# Designing an antibody against a Hymenobacter phytase-like protein

The target is a phytase-like domain-containing protein from Hymenobacter, possibly a single domain of it.

Target sequence: MNGIEFHPDGYLLVAKTDDGSLFKVPLNAPATFTKIATSQNLVGIDGLSLQDVSTLYAVTNSQSKVYRLATTNAFADVAVTGTFETLPQFPTTLARRNDSETYVLYSNLDKLQAQTTPPVSAYTIIKLKFK

Starting antibody Fv, numbered sequentially along each chain: VH: QVQLQQPGAELVKPGASVKLSCKASGYTSIWVFMHWVKQRPGRGLEWIGRIYVEKGFIKYNEKFKSKATLTVDKPSSTAYMQLSSLTSEDSAVYYCARQEFGLYTQEMYWGQGTTLTVSS VL: QAVVTQESALTTSPGETVTLTCRSSTGAIIEDTNVNWVQEKPDHLFTGLIGGITYRLPGVPARFSGSLIGDKAALTITGAQTEDEAIYFCALLIDSVWVFGGGTKLTVL

Co-folded model of the target and the binder:
């Protein structure tokens, strides 16, 4: 599990990168966690950023995309409402500047996971624009 | 040790606005809300709203949505509530309460309250 | 509009066990429901006791415990003391809104 985002209603949104699962984890009763239903393949899901109580940005590093996900039922499920393609970069996380400006970071994690020599140390920052 | 400092009293005239402060110290958690609560004799506790300190997300009780405005100043660890168009119905004790979340944990710390008097 | 219901008053004696309850008009209180119990003593002194269903805040005496009893949240004082005479509020998060109960006045005599 790589991405974690706190929701103001007292639960975590948690990403499982390898199978693309997304979970709702109540902080006072984590064992009662539920899988968030979606029809979208989110394999490679990593960084999460809650934009408001019903809108979540999700980085999918292996897909080179950021998804905008929306819920109408308190994250019982989510639907894709937008995408941003990050090719050829391997995106890992998001940084929010304000309500309308979100940036994606490229950490070159794929090179680091391959343990290349010398180690990867460069980062790239790009402003999101959803299609 | 979490501590919340509020002014003890405010005296204001009807029609004016007031900005109540709540300064927090003692903790560095980021999963934090500041709540505001109104207490009048015989009326129990009324939740006014809360602000998520990290992202500034606010939820108001609908009853107070046109009355109260919540803000935070993160560098000073100070939360504010502005009350507008004051009437005698706004005379009450107003508390801030800091809610801190962690895994399996949820803590709530209360200020000592500000007594607001609106002279009619 | 959701309503949170508590006993208006309870009386107990030093050394006895007393249980206060908290019920929601909108449905059962369950394991993941966000519940807060707070004590009010004279001079408007509010002290948080329990967060979530069972988490006792640091510094709160061990005689205070939170639980679920049926579809209600409960605050139990095991071995009540005279200093526990206070008003006890529960608050529930219902549809992203915090709702306070009317409070239970506990008398210890």
């Amino acid at each position: 599990m790589n991405g974690i985002e706190f929701h103001p209603d007292g639960y975590l949104l948690v990403a499982k990168t390898d199978d693309g699962s997304l979970f709702k984890v109540p902080l006072n009763a984590p064992a009662t966690f539920t899988k968030i239903a979606t029809s979208q393949n989110l394999v490679g899901i990593d960084g999460l950023s809650l934009q408001d109580v019903s809108t979540l940005y999700a980085v999918t590093n292996s897909q080179s995309k950021v998804y905008r996900l929306a819920t109408t039922n308190a994250f019982a499920d989510v639907a894709v409402t937008g995408t941003f393609e990050t090719l050829p970069q391997f995106p890992t996380t998001l940084a929010r500047r304000n309500d309308s400006e979100t940036y994606v970071l490229y950490s070159n994690l794929d090179k680091l996971q391959a343990q290349t020599t010398p180690p990867v140390s460069a980062y790239t920052i790009i402003k999101l624009k959803f299609k | 040790q979490v501590q919340l400092q509020q002014p003890g009293a405010e005296l204001v005239k009807p029609g004016a606005s007031v900005k109540l402060s709540c300064k927090a110290s003692g903790y560095t958690s980021i999963w934090v809300f500041m709540h505001w609560v109104k207490q009048r004799p015989g009326r129990g506790l009324e939740w006014i709203g809360r602000i998520y300190v990290e992202k500034g997300f606010i939820k108001y009780n609908e009853k107070f949505k046109s009355k109260a405005t919540l803000t935070v100043d993160k560098p000073s660890s100070t939360a504010y509530m502005q009350l507008s168009s004051l009437t005698s119905e706004d005379s009450a004790v107003y508390y801030c309460a800091r809610q801190e979340f962690g895994l399996y944990t949820q803590e709530m710390y209360w200020g000592q309250g500000t007594t607001l008097t609106v002279s009619s | 509009q959701a309503v949170v219901t508590q006993e208006s008053a309870l009386t107990t004696s030093p050394g006895e066990t007393v249980t206060l309850t908290c019920r929601s008009s909108t449905g059962a209180i369950i394991e993941d429901t966000n519940v807060n119990w707070v004590q009010e003593k004279p001079d408007h002194l509010f002290t948080g006791l329990i967060g979530g269903i069972t988490y006792r805040l640091p510094g709160v005496p061990a005689r205070f415990s939170g639980s679920l009893i049926g579809d209600k949240a409960a605050l139990t004082i095991t071995g009540a003391q005279t200093e526990d005479e206070a008003i006890y509020f529960c608050a529930l998060l219902i549809d992203s809104v915090w709702v306070f109960g009317g409070g239970t006045k506990l008398t210890v005599l």

All structures and binding outcomes here are computed predictions, and none has been measured.

## Step 1: Light-chain D32S

Problem: What does light-chain D32S, in CDR-L1, do to the starting design?

Solution: It is predicted to bind better and becomes the running best. Serine keeps aspartate's packing against target P26 and adds a backbone hydrogen bond to target N28. A small, neutral residue may sit more comfortably beside the nonpolar proline.

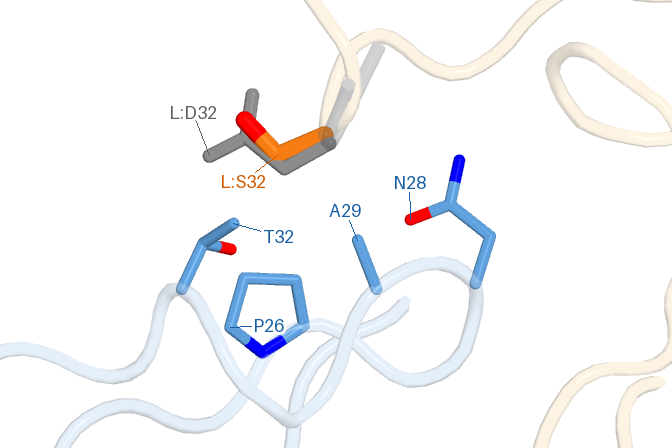
Light-chain D32S near target P26 and N28, with the old side chain in gray, the new one in orange and target residues in blue. Only one of the repeated predictions is pictured each time, with dashes for its possible hydrogen bonds; only those that persist from model to model count as bonds in the text.

## Step 2: Heavy-chain L103W

Problem: How does the larger ring of heavy-chain L103W fare in CDR-H3?

Solution: The modelled interaction barely changes, so leucine stays. Tryptophan extends the contact from target P30 to L12 and L27, while light-chain E31 loses touch with target A29. Covering more hydrophobic surface brings no net benefit here.

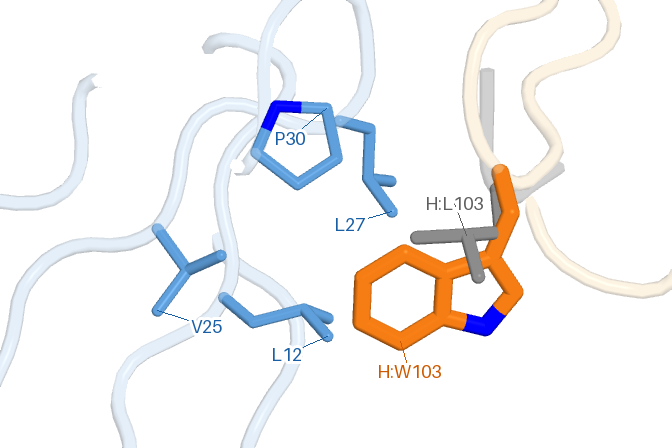
Heavy-chain L103W with target L12, L27 and P30.

## Step 3: Light-chain W98Y

Problem: Does light-chain W98Y, an aromatic swap in CDR-L3, matter?

Solution: It is predicted to be harmless, but no help, and is not kept. Neither ring makes steady contact with the target, which probably explains the indifference. Light-chain E31 again slips off target A29.

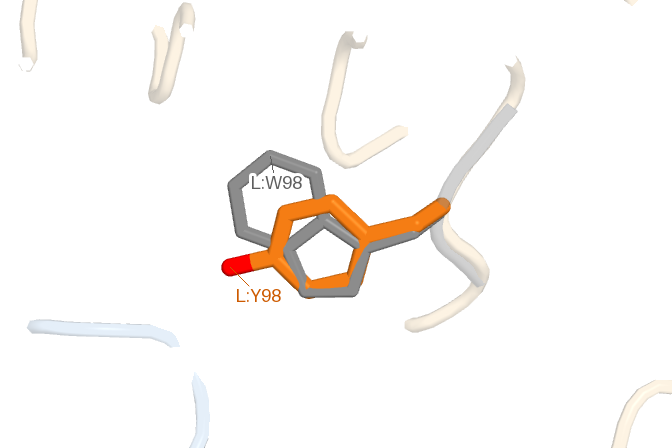
Light-chain W98Y, with no target residue close enough to draw.

## Step 4: Heavy-chain Y104D

Problem: What happens when heavy-chain Y104D puts an acid in CDR-H3?

Solution: The result is a large predicted loss, and tyrosine stays. Y104 makes a backbone-to-backbone hydrogen bond with target L27 and rests against target P30. The mutant cannot be placed reliably, so its contacts are unknown, but a carboxylate may be costly beside these nonpolar residues.

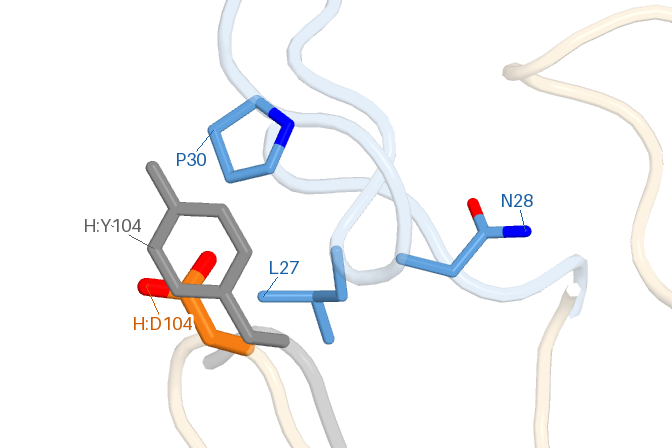
Heavy-chain Y104D with target L27, N28 and P30.

## Step 5: Heavy-chain Y104W

Problem: What about a bigger aromatic there, heavy-chain Y104W?

Solution: This is predicted to bind worse and is dropped. Tryptophan retains both the bond to target L27 and the packing on P30, so the contacts do not explain the decline. Its bulk may be awkward to accommodate.

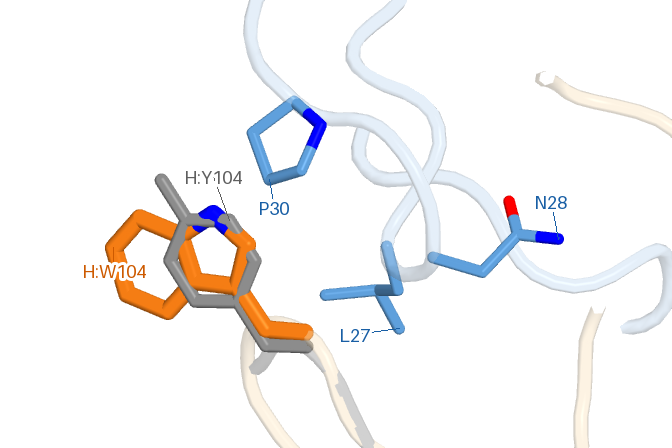
Heavy-chain Y104W beside target L27, N28 and P30.

## Step 6: Heavy-chain Y104L

Problem: How does an aliphatic side chain, heavy-chain Y104L, compare?

Solution: Predicted binding is about level, and the running best stands. Leucine preserves the same contacts with target L27 and P30, suggesting that an aromatic ring is optional.

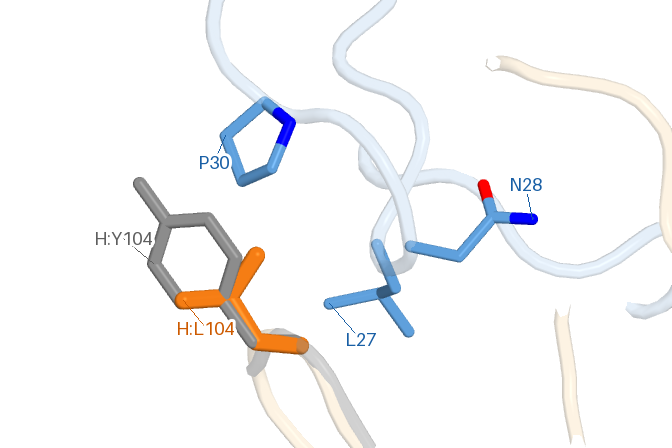
Heavy-chain Y104L alongside target L27, N28 and P30.

## Step 7: Light-chain T33I

Problem: What follows when light-chain T33I removes a hydroxyl from CDR-L1?

Solution: It is predicted to destabilize the complex greatly, so threonine remains. The backbone hydrogen bond to target N28 survives, and light-chain E31 even gains one to N28. These contacts cannot account for the loss; perhaps the loop prefers a polar side chain here.

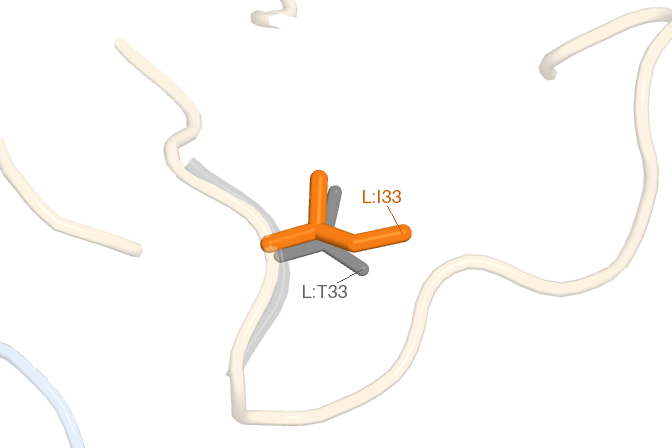
Light-chain T33I, with no target residue near enough to show.

## Step 8: Heavy-chain R50F, G102M and Y104K

Problem: How do heavy-chain R50F in CDR-H2 and G102M and Y104K in CDR-H3 work together?

Solution: The set is predicted to be very harmful and is discarded. No dependable binding pose emerges. Phenylalanine cannot reproduce R50's salt bridge with target D9, methionine adds bulk where glycine grazed target L27, and lysine brings charge near target P30. Any of these could contribute.

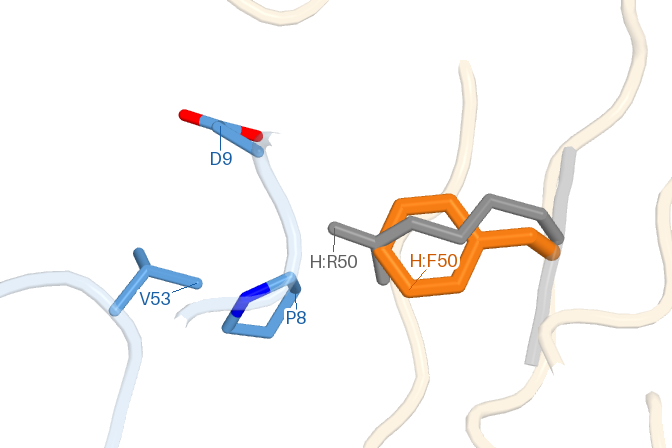
Heavy-chain R50F, laid onto the earlier design's pose, with target P8, D9 and V53.

## Step 9: Heavy-chain I30P and E100I, light-chain N34I

Problem: What comes of combining heavy-chain I30P (CDR-H1) and E100I (CDR-H3) with light-chain N34I (CDR-L1)?

Solution: The modelled interaction gets stronger, and all three join the running best. Neither heavy-chain position contacts the target steadily, before or after. Light-chain N34's hydrogen bond to the backbone of target D9 gives way to faint contacts with D9, G10 and N28, and heavy-chain L103 leaves target P30.

The contacts offer no explanation. Altered loop shape might, but no single mutation can take the credit.

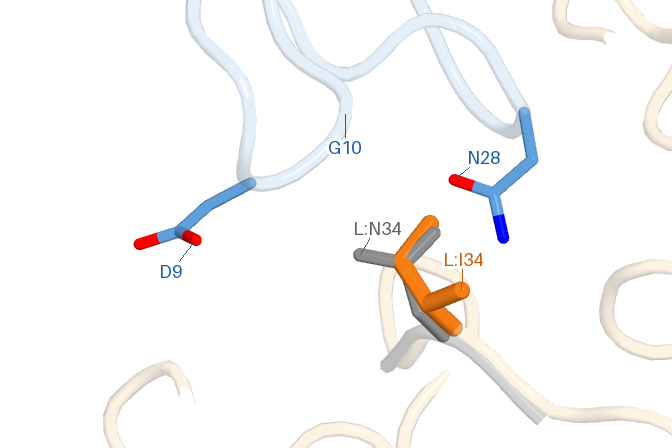
Light-chain N34I with target D9, G10 and N28.

## Step 10: Light-chain E31L, T33D and I34F

Problem: How does CDR-L1 respond to light-chain E31L, T33D and I34F?

Solution: The trio is predicted to be neutral and is not adopted. Position 31 trades packing on target A29 for a backbone hydrogen bond to N28, and position 33 keeps its own bond to N28. Phenylalanine sits more fully against target G10 and N28 than isoleucine does. Aspartate's apparent acceptance fits a polar preference at 33, though opposing effects could cancel.

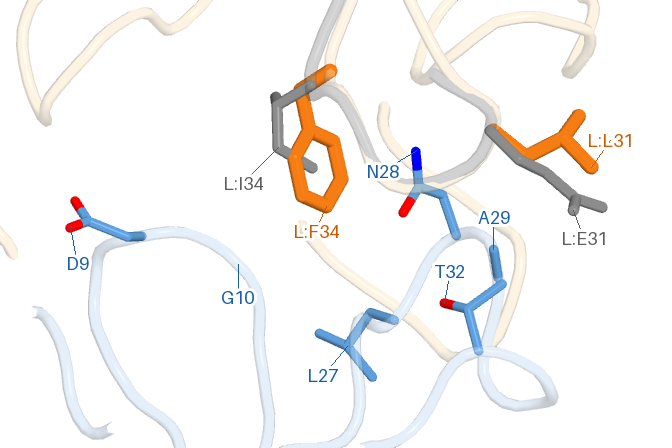
Light-chain I34F and E31L with target D9, G10, N28 and A29.

## Step 11: Heavy-chain R50V, light-chain S32V and I34D

Problem: What is the effect of heavy-chain R50V with light-chain S32V and I34D?

Solution: They are predicted to bind much worse, and none is kept. The pose becomes uncertain. In the running best, heavy-chain R50 pairs with target D9, packs on P8 and hydrogen-bonds to its backbone, while light-chain S32 now only packs on target P26. Losing arginine while placing an acid near target D9 could be unfavorable, but the causes cannot be separated.

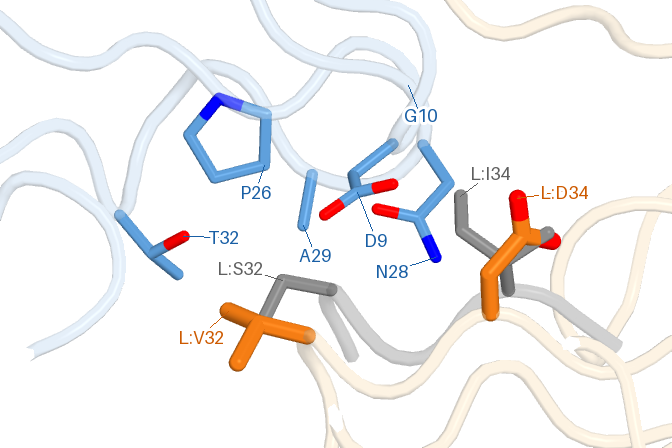
Light-chain S32V and I34D with target D9, G10, P26 and N28.

## Step 12: Heavy-chain Y104S, light-chain S32N and L93I

Problem: Where does heavy-chain Y104S lead when joined by light-chain S32N and, in CDR-L3, L93I?

Solution: The modelled interaction gets far weaker, so the running best holds. Heavy-chain S104 keeps the backbone bond to target L27 but no longer packs on P30. Light-chain N32 still meets target P26, whereas I93 loses leucine's contact with target D9. Isoleucine's earlier branching may fit poorly, though its role is not isolated.

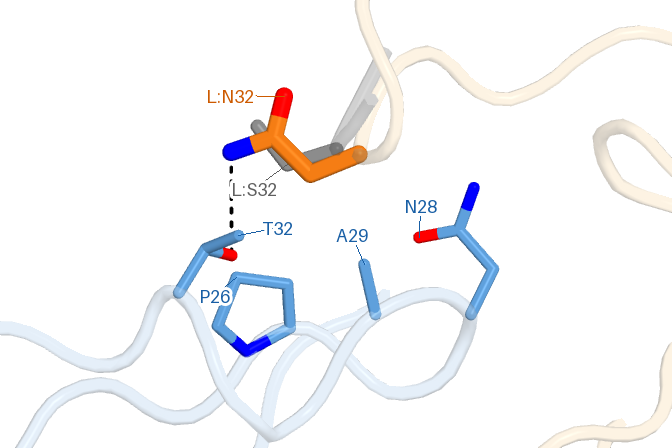
Light-chain S32N with target P26, N28, A29 and T32.

## Step 13: Heavy-chain Y52F, light-chain S32L and S96N

Problem: What does heavy-chain Y52F (CDR-H2) do alongside light-chain S32L and S96N (CDR-L3)?

Solution: A steep predicted loss rules the set out. Heavy-chain F52 still packs on target F6 and P8. Light-chain L32 keeps target P26, adding contact with T32 and a backbone hydrogen bond to N28. However, light-chain N96 only brushes target D9, where serine made a hydrogen bond, and light-chain L93 loses D9 too. That weakened hold is a plausible cause.

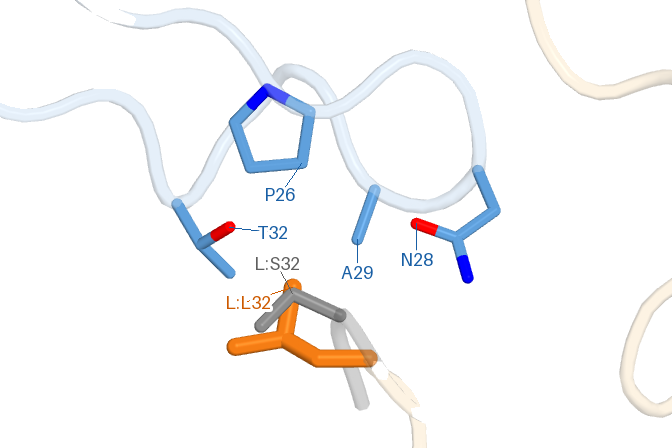
Light-chain S32L with target P26, N28 and T32.

## Step 14: Heavy-chain F33N

Problem: What happens when heavy-chain F33N replaces a CDR-H1 ring with an amide?

Solution: It is predicted to stabilize the complex and enters the running best. Packing on target F6 and P8 is exchanged for a hydrogen bond to the P8 backbone, whose carbonyl suits an amide donor.

Other heavy-chain contacts shift too. F57 leaves target P8 and gains V53, L103 regains target P30, and R50 loses its hydrogen bond to P8 and its salt bridge with D9. The new bond and repacking apparently outweigh those losses.

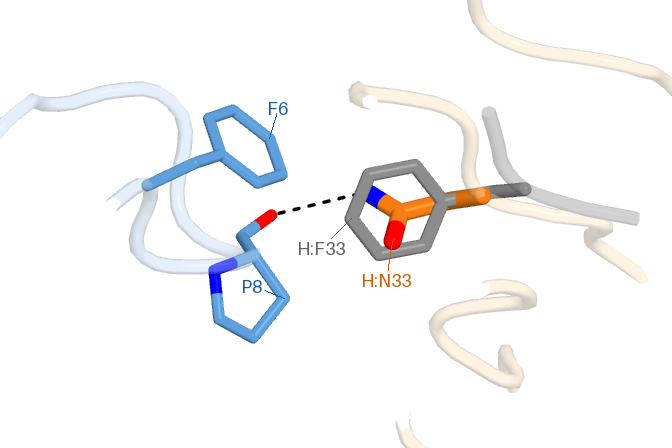
Heavy-chain F33N with target F6 and P8.

## Step 15: Heavy-chain F101Y

Problem: Does the added hydroxyl of heavy-chain F101Y change anything in CDR-H3?

Solution: Little changes in predicted binding, and phenylalanine stays. Both rings pack on target F6, G10 and L27. The hydroxyl finds no hydrogen-bond partner on the target, so the ring probably does the work.

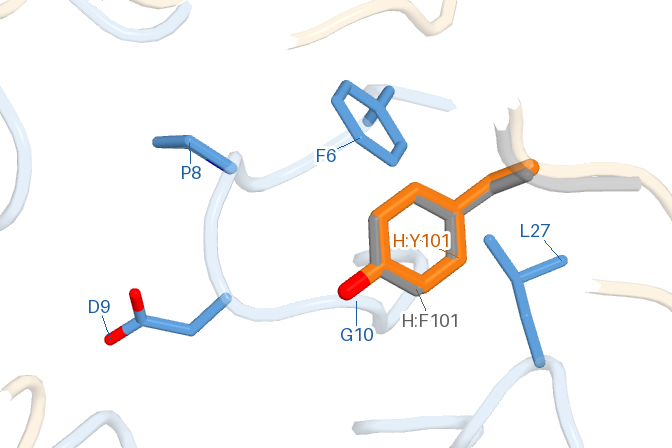
Heavy-chain F101Y with target F6, G10 and L27.

## Step 16: Heavy-chain Y104G

Problem: What if heavy-chain Y104G removes the side chain altogether?

Solution: The mutation is predicted to be harmless, though without a gain it is not kept. Packing on target P30 disappears, the backbone bond to L27 persists, and heavy-chain N33 picks up packing on target P8. Position 104 seems to contribute mainly through its backbone, so lost P30 contact alone is unlikely to explain step 12.

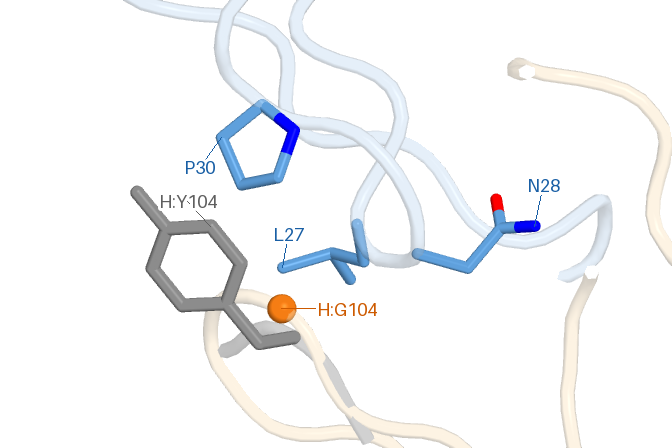
Heavy-chain Y104G near target L27, N28 and P30.

## Step 17: Light-chain E31L, S32T and G52R

Problem: How do light-chain E31L and S32T fare with light-chain G52R in CDR-L2?

Solution: Together they are predicted to bind worse and are left out. Position 31 still only skims the target. Threonine gives up target P26 for packing on target T32 and a backbone hydrogen bond to N28. Arginine packs on N28 and bonds to its backbone, where glycine hardly reached. Extra bonds evidently guarantee nothing, and the responsible mutation is unclear.

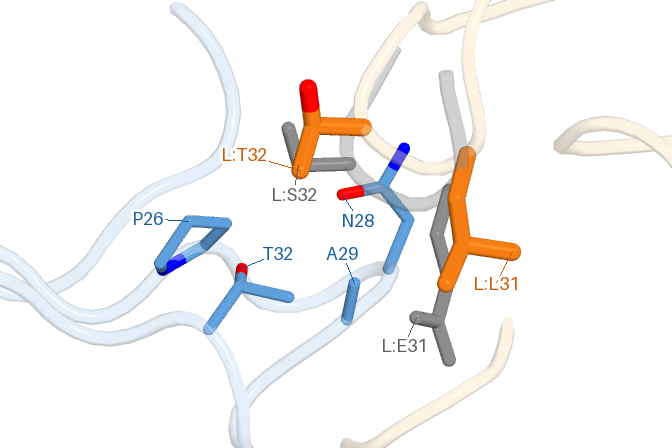
Light-chain S32T and E31L with target P26, N28, A29 and T32.

## What this target wants

The overall best design comes from step 14 and is predicted to bind far better than the start, with a confidently modelled interface. It carries heavy-chain I30P, F33N and E100I and light-chain D32S and N34I.

Final sequence: VH: QVQLQQPGAELVKPGASVKLSCKASGYTSPWVNMHWVKQRPGRGLEWIGRIYVEKGFIKYNEKFKSKATLTVDKPSSTAYMQLSSLTSEDSAVYYCARQIFGLYTQEMYWGQGTTLTVSS VL: QAVVTQESALTTSPGETVTLTCRSSTGAIIESTIVNWVQEKPDHLFTGLIGGITYRLPGVPARFSGSLIGDKAALTITGAQTEDEAIYFCALLIDSVWVFGGGTKLTVL

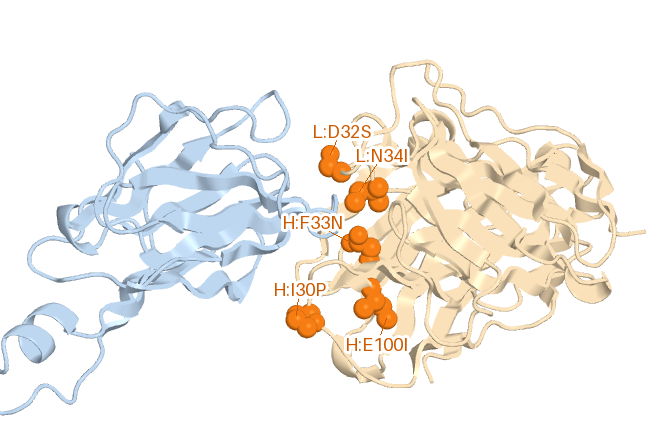
The final complex, with the target in pale blue, the binder in pale orange and side chains that differ from the start as orange spheres.

The predictions favor aromatic cover over target F6, P8, L12 and L27, supplied by heavy-chain W31, Y52 and F101, with an amide at heavy-chain 33 bonding to the P8 backbone. Heavy-chain K55 pairs with target E5 and hydrogen-bonds to S49, L50 and R96, while heavy-chain F57 lies across target L50 to V53 and R96. W31, K55 and F57 were never varied, so their importance is inferred from contacts.

Along target P26 to P30, the models favor backbone hydrogen bonds from heavy-chain 104 and light-chain 33. Tyrosine, leucine or glycine serves at heavy-chain 104, and leucine is enough at 103. In the light chain, serine is preferred over aspartate at 32, and threonine over isoleucine at 33.

The predictions argue against aspartate or tryptophan at heavy-chain 104. They also suggest keeping light-chain L93 and S96 against target D9, and heavy-chain R50 against P8, even without its salt bridge. Every replacement of those three comes with a large predicted loss, though always alongside other mutations.